The binder covers a surface of chelonianin, from Caretta caretta, made of a loop rich in glycine and hydrophobic residues, a neighboring strand and a charged edge.

Target sequence: QGDKRDICRLPPEQGPCKGRIPRYFYNPASRMCESFIYGGCKGNKNNFKTKAECVRACRPPERPGVCPKTSGPGICLHGCDSDSDCKEGQKCCFDGCGYICLTVAPSGSP

Starting antibody Fv: VH: QVQLVQSGAEVKKPGASVKVSCKASGYTFTELPMHWVRQAPGQGLEWMGYIYVELDTEKYNEKFKGKATMTSDTSASTAYMELSSLRSDDTAVYYCARNGPHPKGGFDYWGQGTTVTVSS VL: DIVMTQSPSTLSASVGDRVTITCKASQSISTKLAWYQQKPGKAPKLLISDASTLHSGVPSRFSGSGSGTEFTLTISSLQPDDFATYFCQQYATKTKTFGQGTKLEIK

Predicted structure:
């Protein structure tokens, strides 16, 4: 239960002020930091001045290893949101339509 | 001619267990996830989880962890969902539903539903 | 969890009407949205996936649109067979969620 995990799931909030300030928020559905317009006051902590700051704060750490290349169109399951949703030794991999947990070889292993 | 046929209605007392079956035909059972969805009387739909035989994976909505157990018998192309420690608020219709392949997504075929009634 | 909110909750209409049902997501789900039709005592039936892709066998009077957080289901000319409850459902994350449903009733 960390505050950092909680803030990354908050919706982007413009707030009541009338500024038009470009900011970034983490979108858990897309797993990307995306831009939004911030009013300049209030809002919430899912609000970053740069994309890099958003990525550092909110994108889950990646496990070592490389997702296998898929040859088919995939299934539209969306079975995981991050590597932490998968068993040890697996990564959350795009399969052409959704994300599934796949077993990978350890990174840097010759 | 994909078809999902579920087991019949069940009446149970509080504290009991029930195991609902869902027999699949018309496709390769192991290649697509099978979801379970419940609908309490007069209510909307609530996703419970899935079993995905090809990846040896079961995933549950947090709300149903410890309540539901999803298993399968691949030789019979059948998915199962067991509900334990039944309470009156477990009374609902329980559906199995197949995960659609690309590009369709969503749950493209559903079983007819199994009514589970829990009453004292 | 992503909350899916449908409007209206109930809609009365006549055969031949054009009807629109909306579904809003509490956060972006891209196009990972499905629409289902359910008649009393029956299982839901998939109408549309990926926000706008018509499922095989579904009449062309059904259409879907939207991306991100706002989505619509449109029936261009309502038929007697279309009086039912409609649900939207997101599958953009590991935990799937449905809208509360929209009951479409004969006026």
């Amino acid at each position: 239960q960390g505050d950092k995990r909680d803030i990354c799931r908050l919706p982007p909030e413009q707030g009541p002020c009338k500024g038009r300030i470009p900011r970034y928020f983490y979108n858990p559905a897309s797993r990307m930091c995306e831009s939004f317009i911030y009013g300049g006051c209030k809002g919430n902590k899912n609000n970053f001045k740069t994309k890099a700051e958003c990525v550092r704060a909110c994108r889950p750490p990646e496990r070592p290893g490389v997702c296998p290349k898929t040859s088919g169109p995939g299934i539209c399951l969306h079975g995981c949101d991050s590597d932490s949703d998968c068993k040890e030794g697996q990564k959350c991999c795009f399969d052409g339509c959704g994300y599934i947990c796949l077993t990978v070889a350890p990174s840097g292993s010759p | 001619q994909v078809q999902l046929v579920q087991s019949g209605a069940e009446v149970k007392k509080p504290g009991a267990s029930v195991k609902v079956s869902c027999k699949a035909s018309g496709y390769t059972f192991t290649e697509l996830p099978m979801h379970w969805v419940r609908q309490a009387p007069g209510q909307g739909l609530e996703w419970m989880g899935y079993i995905y035989v090809e990846l040896d994976t079961e995933k549950y909505n947090e709300k149903f962890k410890g309540k539901a157990t999803m298993t399968s018998d691949t030789s019979a192309s059948t998915a199962y969902m067991e509900l334990s420690s039944l309470r009156s608020d477990d009374t609902a219709v329980y559906y199995c539903a197949r995960n659609g392949p690309h590009p369709k997504g969503g749950f493209d075929y559903w079983g007819q539903g199994t009514t589970v009634t829990v009453s004292s | 969890d992503i909350v899916m909110t449908q409007s209206p909750s109930t809609l009365s209409a006549s055969v031949g009407d054009r009807v629109t049902i909306t579904c809003k997501a509490s956060q972006s789900i891209s196009t990972k949205l499905a629409w289902y039709q359910q008649k009393p005592g029956k299982a839901p039936k998939l109408l549309i996936s990926d926000a706008s892709t018509l499922h095989s066998g579904v009449p062309s009077r059904f259409s879907g649109s939207g991306s991100g957080t706002e989505f619509t289901l449109t029936i261009s000319s309502l038929q007697p067979d279309d009086f039912a409850t409609y649900f939207c459902q997101q599958y953009a994350t590991k935990t799937k969620t449905f809208g509360q449903g929209t009951k479409l009733e004969i006026k």

Binder residues carry H: or L: for the heavy or light chain, numbered sequentially along each; target residues have no prefix. Initially, H:Pro33, H:Tyr50 and H:Tyr52 gather around Ile75 and Leu77, while L:Lys94 pairs with Asp85. All structures and binding effects here are predictions, and experiments might disagree.

The first variant, H:N99H/H:H102T/H:P103K, is computed to be favorable and becomes the incumbent. H:His99 hydrogen-bonds to the backbone of Ile75 rather than Cys76 and packs against Ile75 as well as Leu77. H:Thr102 gives up the histidine's contacts with Pro73 and Cys97, but H:Lys103 takes over at Pro73. Fuller coverage of the hydrophobic loop may help, though no swap is isolated.

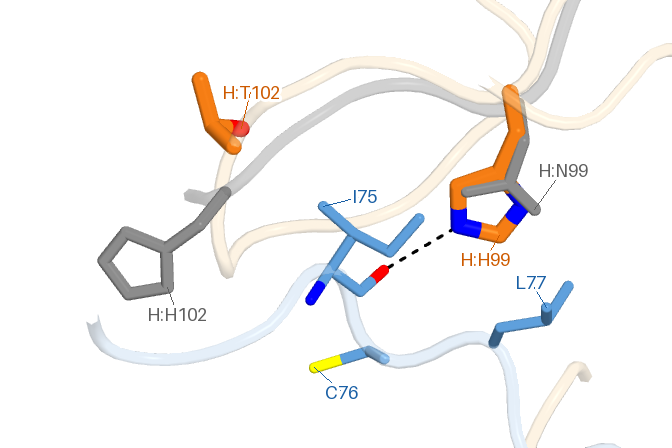
H:H102T and H:N99H near Ile75, Cys76 and Leu77, with the old binder overlaid on the new pose, old side chains gray, new ones orange and the target blue. Here and below, any dashes link polar atoms that lie close in one sampled model; the discussion ignores those that don't recur across predictions.

H:Y52F/H:G100I/H:F107M comes out neutral, so the incumbent stays. Phenylalanine covers Ile75 and Leu77 as tyrosine does, suggesting that the hydroxyl is dispensable. H:Ile100 only grazes Ile75, and H:Met107 makes no lasting contact.

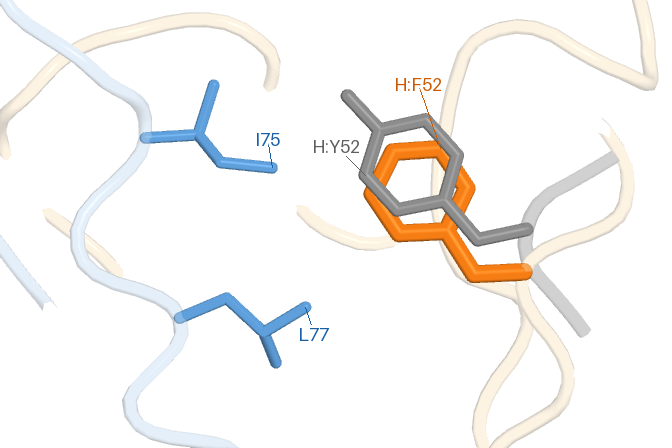
H:Y52F beside Ile75 and Leu77.

With H:H35Y/H:K103W, the prediction is essentially unchanged, and neither swap is kept. H:Tyr35 remains at the fringe of Leu77, while H:Trp103 trades packing against Pro73 for a main-chain hydrogen bond to Gly74, which needs no indole ring.

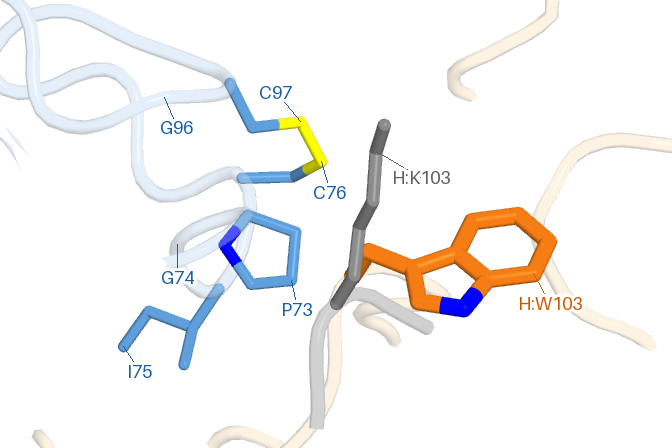
H:K103W with Pro73 through Cys76, Gly96 and Cys97.

H:T57W/H:E58D/H:K59R is computed to be unfavorable and is dropped. The tryptophan and arginine both reach Gly79, but the shorter H:Asp58 loses the salt bridge to Lys87. H:Tyr52 also leaves Ile75, and H:Leu55 leaves Leu102, so the added bulk may displace this binder loop.

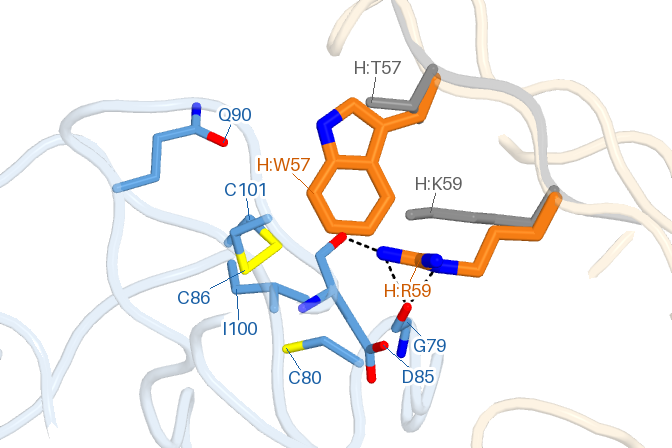
H:K59R and H:T57W overlaid near Gly79, Asp85 and Cys101.

The computed effect of H:Y52F/H:G100A is neutral, leaving the incumbent in place. The ring again holds Ile75 and Leu77 without its hydroxyl, and alanine, like glycine, merely brushes Ile75.

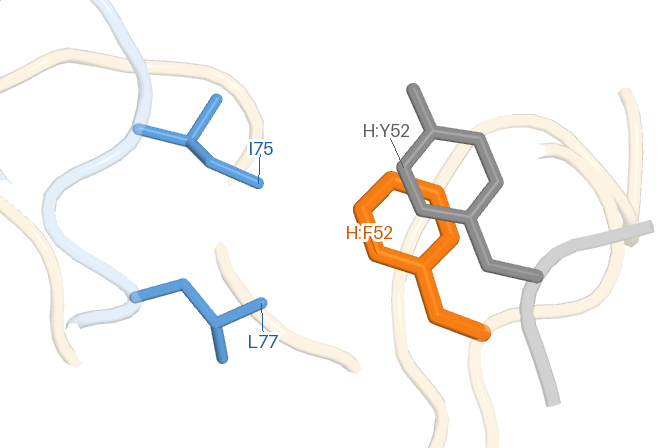
H:Y52F against Ile75 and Leu77.

H:L55N/H:H99N/L:H55Y makes no appreciable difference and is set aside. H:Asn55 exchanges leucine's packing against Ile100 and Leu102 for a hydrogen bond to the Cys101 backbone, perhaps an even trade. H:Asn99 keeps the bond to Ile75 without histidine's packing, and L:Tyr55 does not engage the target.

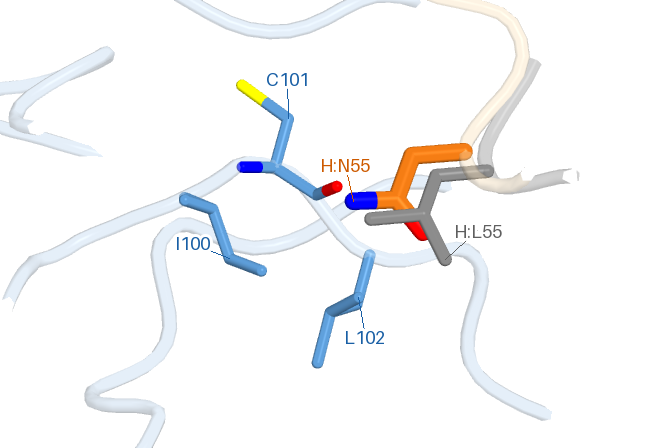
H:L55N beside Ile100, Cys101 and Leu102.

For H:Y52W/H:L55N/H:G100A, the computed effect is slightly favorable, making it the incumbent. The larger H:Trp52 spans Ile75, Leu77 and now Ile100, which position H:55 releases along with Leu102. H:Ala100 stays marginal. Because the other swaps have appeared in neutral variants, tryptophan is a plausible, though unproven, source of the gain.

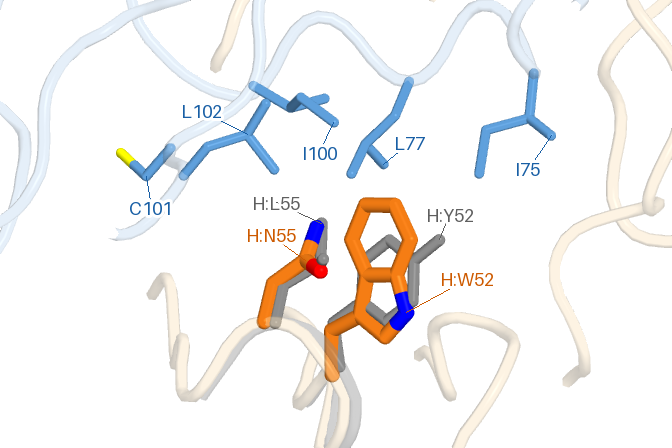
H:L55N and H:Y52W with Ile75, Leu77 and Ile100 through Leu102.

H:T57D/H:K104Y is computed to be favorable, and both swaps carry forward. H:Asp57 settles against Cys101, which threonine scarcely reaches. Nearby, H:Asn55 gains a hydrogen bond to the Cys101 backbone, and the H:Asp56 backbone gains one to Gln90. A small acid may seat this loop well near the positive Lys87, although H:Tyr104, which like the lysine has no stable contact, could act indirectly.

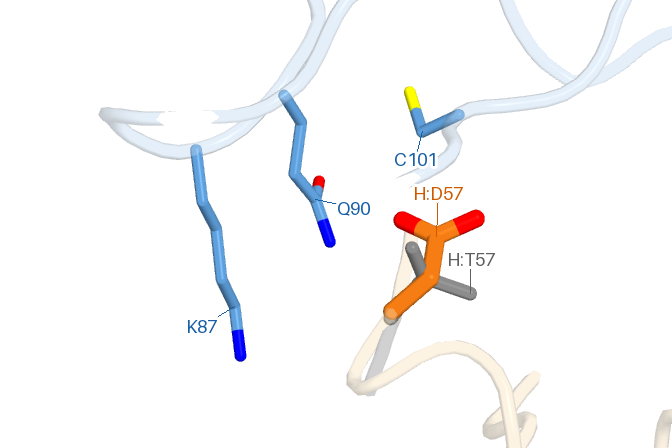
H:T57D near Lys87, Gln90 and Cys101.

Against this incumbent, H:N55P/H:D57Q/L:K94R is unfavorable in the prediction and is discarded. Proline touches Leu102 but forfeits asparagine's hydrogen bonds to Gln90 and Cys101, the latter passing to H:Gln57. L:Arg94 preserves the salt bridges to Asp81 and Asp85 but lies near Arg9, where repulsion may add a cost.

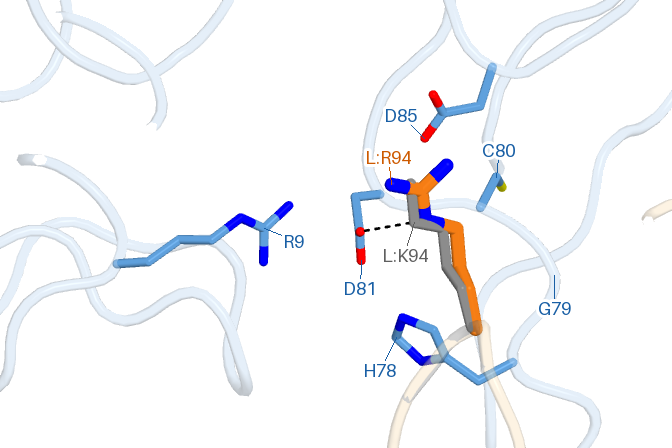
L:K94R overlaid near Arg9, Asp81 and Asp85.

H:D57Q/L:K32Y is also computed to be unfavorable and is not retained. H:Gln57 adds a hydrogen bond to the Cys101 backbone, and L:Tyr32 adds one to the Cys97 backbone while reaching Cys76. However, the bonds from H:Asn55 to Cys101 and H:Asp56 to Gln90 disappear. The longer, uncharged glutamine may compete with its neighbors.

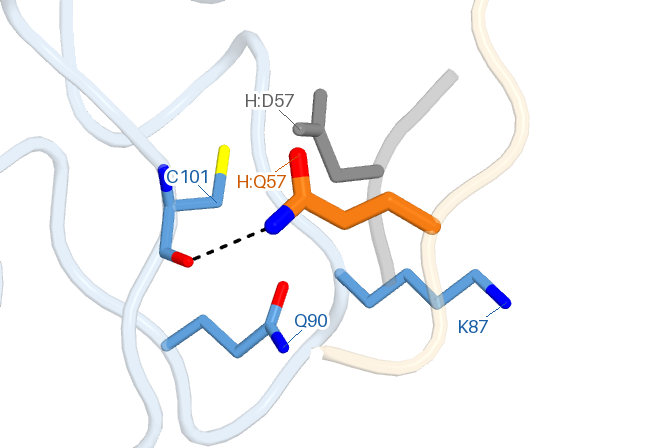
H:D57Q with Lys87, Gln90 and Cys101.

For H:P33M/L:K32M/L:K96Y, the computed effect is strongly unfavorable, and the incumbent stands. The original residues contact Ile75 and Leu77, Cys97, and the backbone of Leu77 and His78, respectively. The variant cannot be placed reliably on the target, so contacts cannot assign the blame.

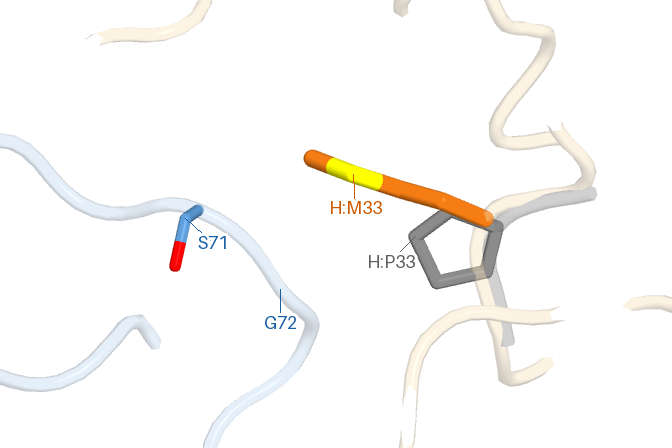
H:P33M in an overlay with Ser71 and Gly72.

H:H99N/L:K96P is computed to be neutral and is not adopted. Asparagine retains the hydrogen bond to Ile75, while proline abandons lysine's bonds to the Leu77 and His78 backbone. Those bonds appear dispensable in this setting.

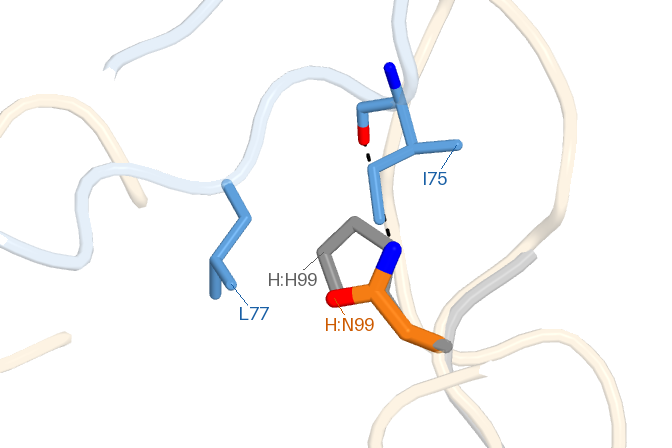
H:H99N overlaid beside Ile75 and Leu77.

The prediction for H:Y50V/L:K32W/L:Y91M is strongly unfavorable, ruling it out. Valine loses tyrosine's hold on Leu77 and Gly79, and methionine only skims Cys76, where L:Tyr91 rests. L:Trp32 extends to His78 and Gly98, but apparently cannot make up for removing aromatic rings from the central loop.

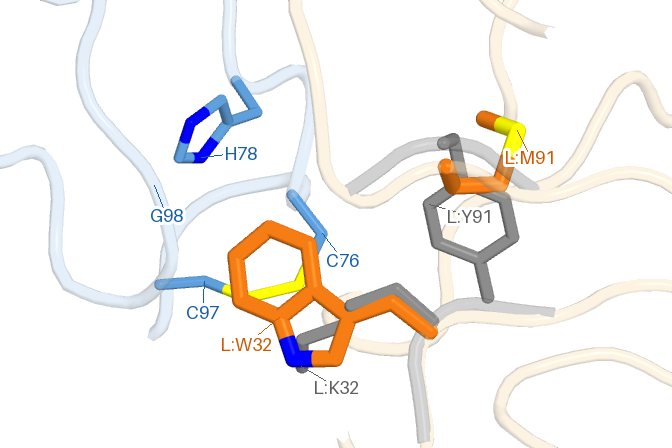
L:K32W and L:Y91M overlaid near Cys76, His78, Cys97 and Gly98.

H:P33Y/H:D56Y/L:A92S is computed to be highly unfavorable and is rejected. It replaces the compact proline at Ile75 and Leu77, an acid paired with Lys87, and an alanine at the edge of His78. Crowding or lost charge pairing could be responsible, but the modelled pose is too uncertain to tell.

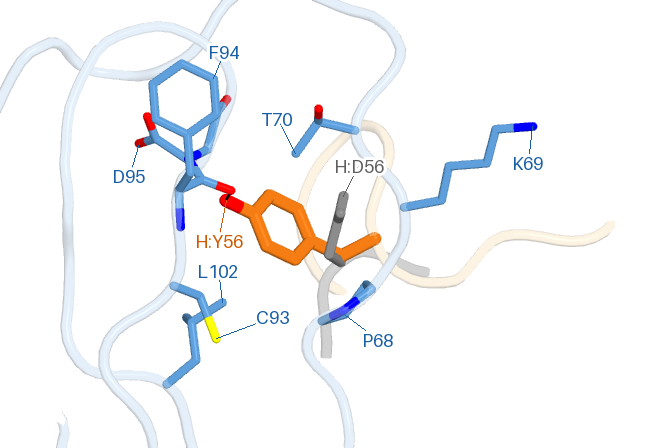
H:D56Y in an overlay with Pro68 through Thr70, Phe94 and Leu102.

With H:W52Y/H:N55L/L:Y91W, the computed result is unfavorable, and nothing is kept. H:Tyr52 falls short of Ile100, and H:Leu55 trades the Cys101 hydrogen bond for contact with Leu102. L:Trp91 adds Cys97, yet L:Lys94 loses its packing along Gly79 through Asp81. Either chain could account for the decline.

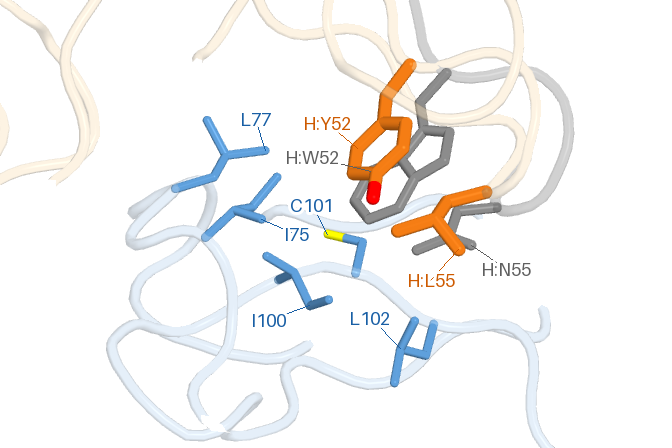
H:N55L and H:W52Y with Ile75, Leu77 and Ile100 through Leu102.

H:W52F/H:E54K/H:F107M registers as neutral, so the incumbent remains. Phenylalanine keeps Ile75 and Leu77 but releases Ile100, suggesting that tryptophan's extra reach matters only modestly. The other positions have no persistent contact before or after.

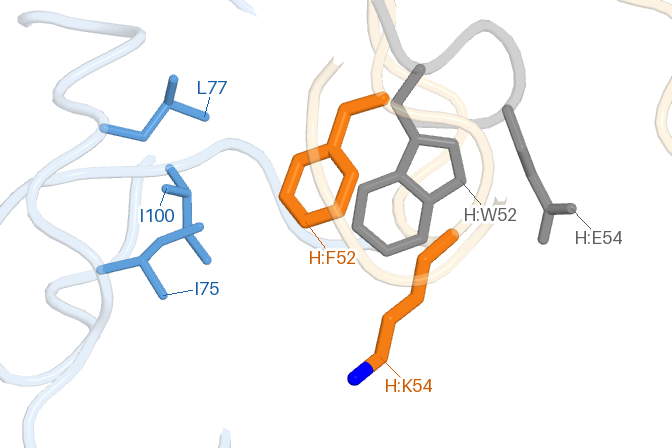
H:W52F and H:E54K with Ile75, Leu77 and Ile100.

H:P33A/H:H99N/H:K103P is computed to be unfavorable and is dropped. H:Ala33 and H:Asn99 both keep Leu77 but let go of Ile75, while contact with Pro73 passes from H:Lys103 to H:Thr102. Since asparagine is tolerated in other variants, the other swaps or their combination with it are likelier causes.

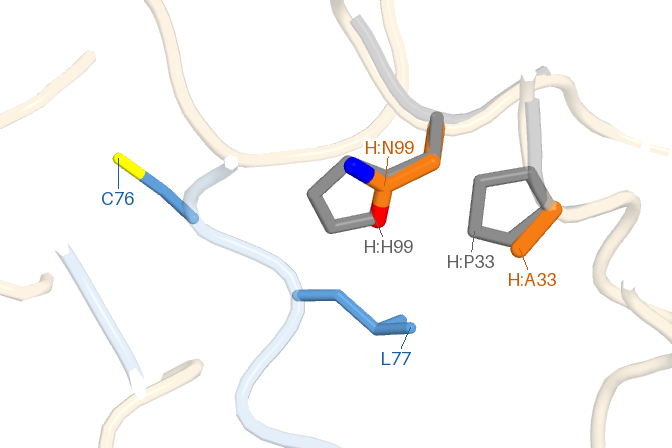
H:H99N and H:P33A overlaid near Cys76 and Leu77.

The computed effect of H:N55K/H:H99V/H:K103M is unfavorable, and the incumbent holds. H:Lys55 touches Leu102 instead of bonding to Cys101, and H:Val99 has no polar side chain to bond to Ile75, which it now hardly reaches. H:Met103 preserves the Pro73 contact, so the other losses seem more relevant.

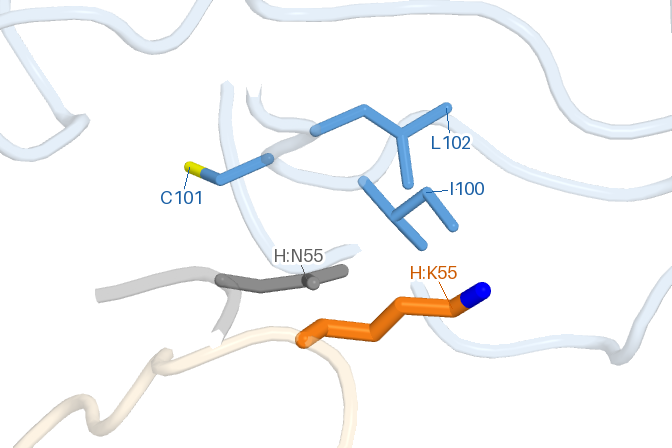
H:N55K beside Ile100, Cys101 and Leu102.

The best design overall carries H:Y52W/H:L55N/H:T57D/H:N99H/H:G100A/H:H102T/H:P103K/H:K104Y. It is computed to be far more favorable than the start, with a confidently modelled interface.

Final sequence: VH: QVQLVQSGAEVKKPGASVKVSCKASGYTFTELPMHWVRQAPGQGLEWMGYIWVENDDEKYNEKFKGKATMTSDTSASTAYMELSSLRSDDTAVYYCARHAPTKYGGFDYWGQGTTVTVSS VL: DIVMTQSPSTLSASVGDRVTITCKASQSISTKLAWYQQKPGKAPKLLISDASTLHSGVPSRFSGSGSGTEFTLTISSLQPDDFATYFCQQYATKTKTFGQGTKLEIK

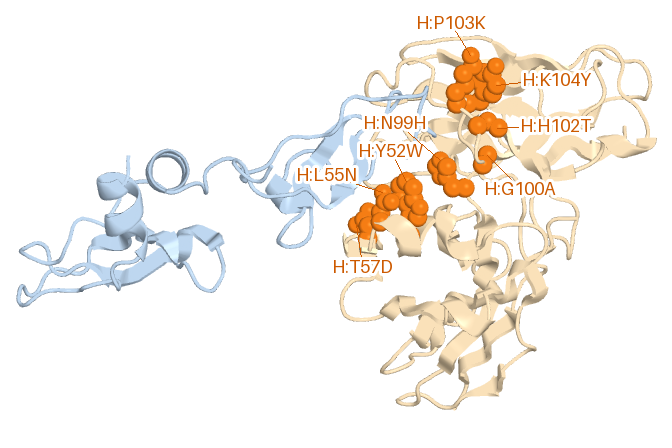
The final complex, with the target pale blue, the binder pale orange and side chains that differ from the start as orange spheres.

The predictions favor a close hydrophobic fit around Ile75 and Leu77: compact proline at H:33, tyrosine at H:50, and an aromatic ring at H:52, where tryptophan may have a slight edge. L:Tyr91 covers the adjacent Cys76. At H:99, they favor a side chain that can hydrogen-bond to the loop backbone, with histidine retained and asparagine sometimes tolerated.

Around this core, the preferred chemistry is polar. Short H:Asn55 and H:Asp57 lie against Cys101, acids at H:56 and H:58 pair with Lys87, and lysine at L:94 meets Asp81 and Asp85, supported by H:Lys59 at Asp85. Positions H:100, H:107 and L:96 appear more permissive.

The predictions argue against replacing H:Pro33, stripping the rings from H:50 and L:91, enlarging H:57, or disturbing the acids facing Lys87, though each warning rests on combined swaps. New contacts at the rim, such as those from larger residues at L:32, do not rescue variants that also give up established ones.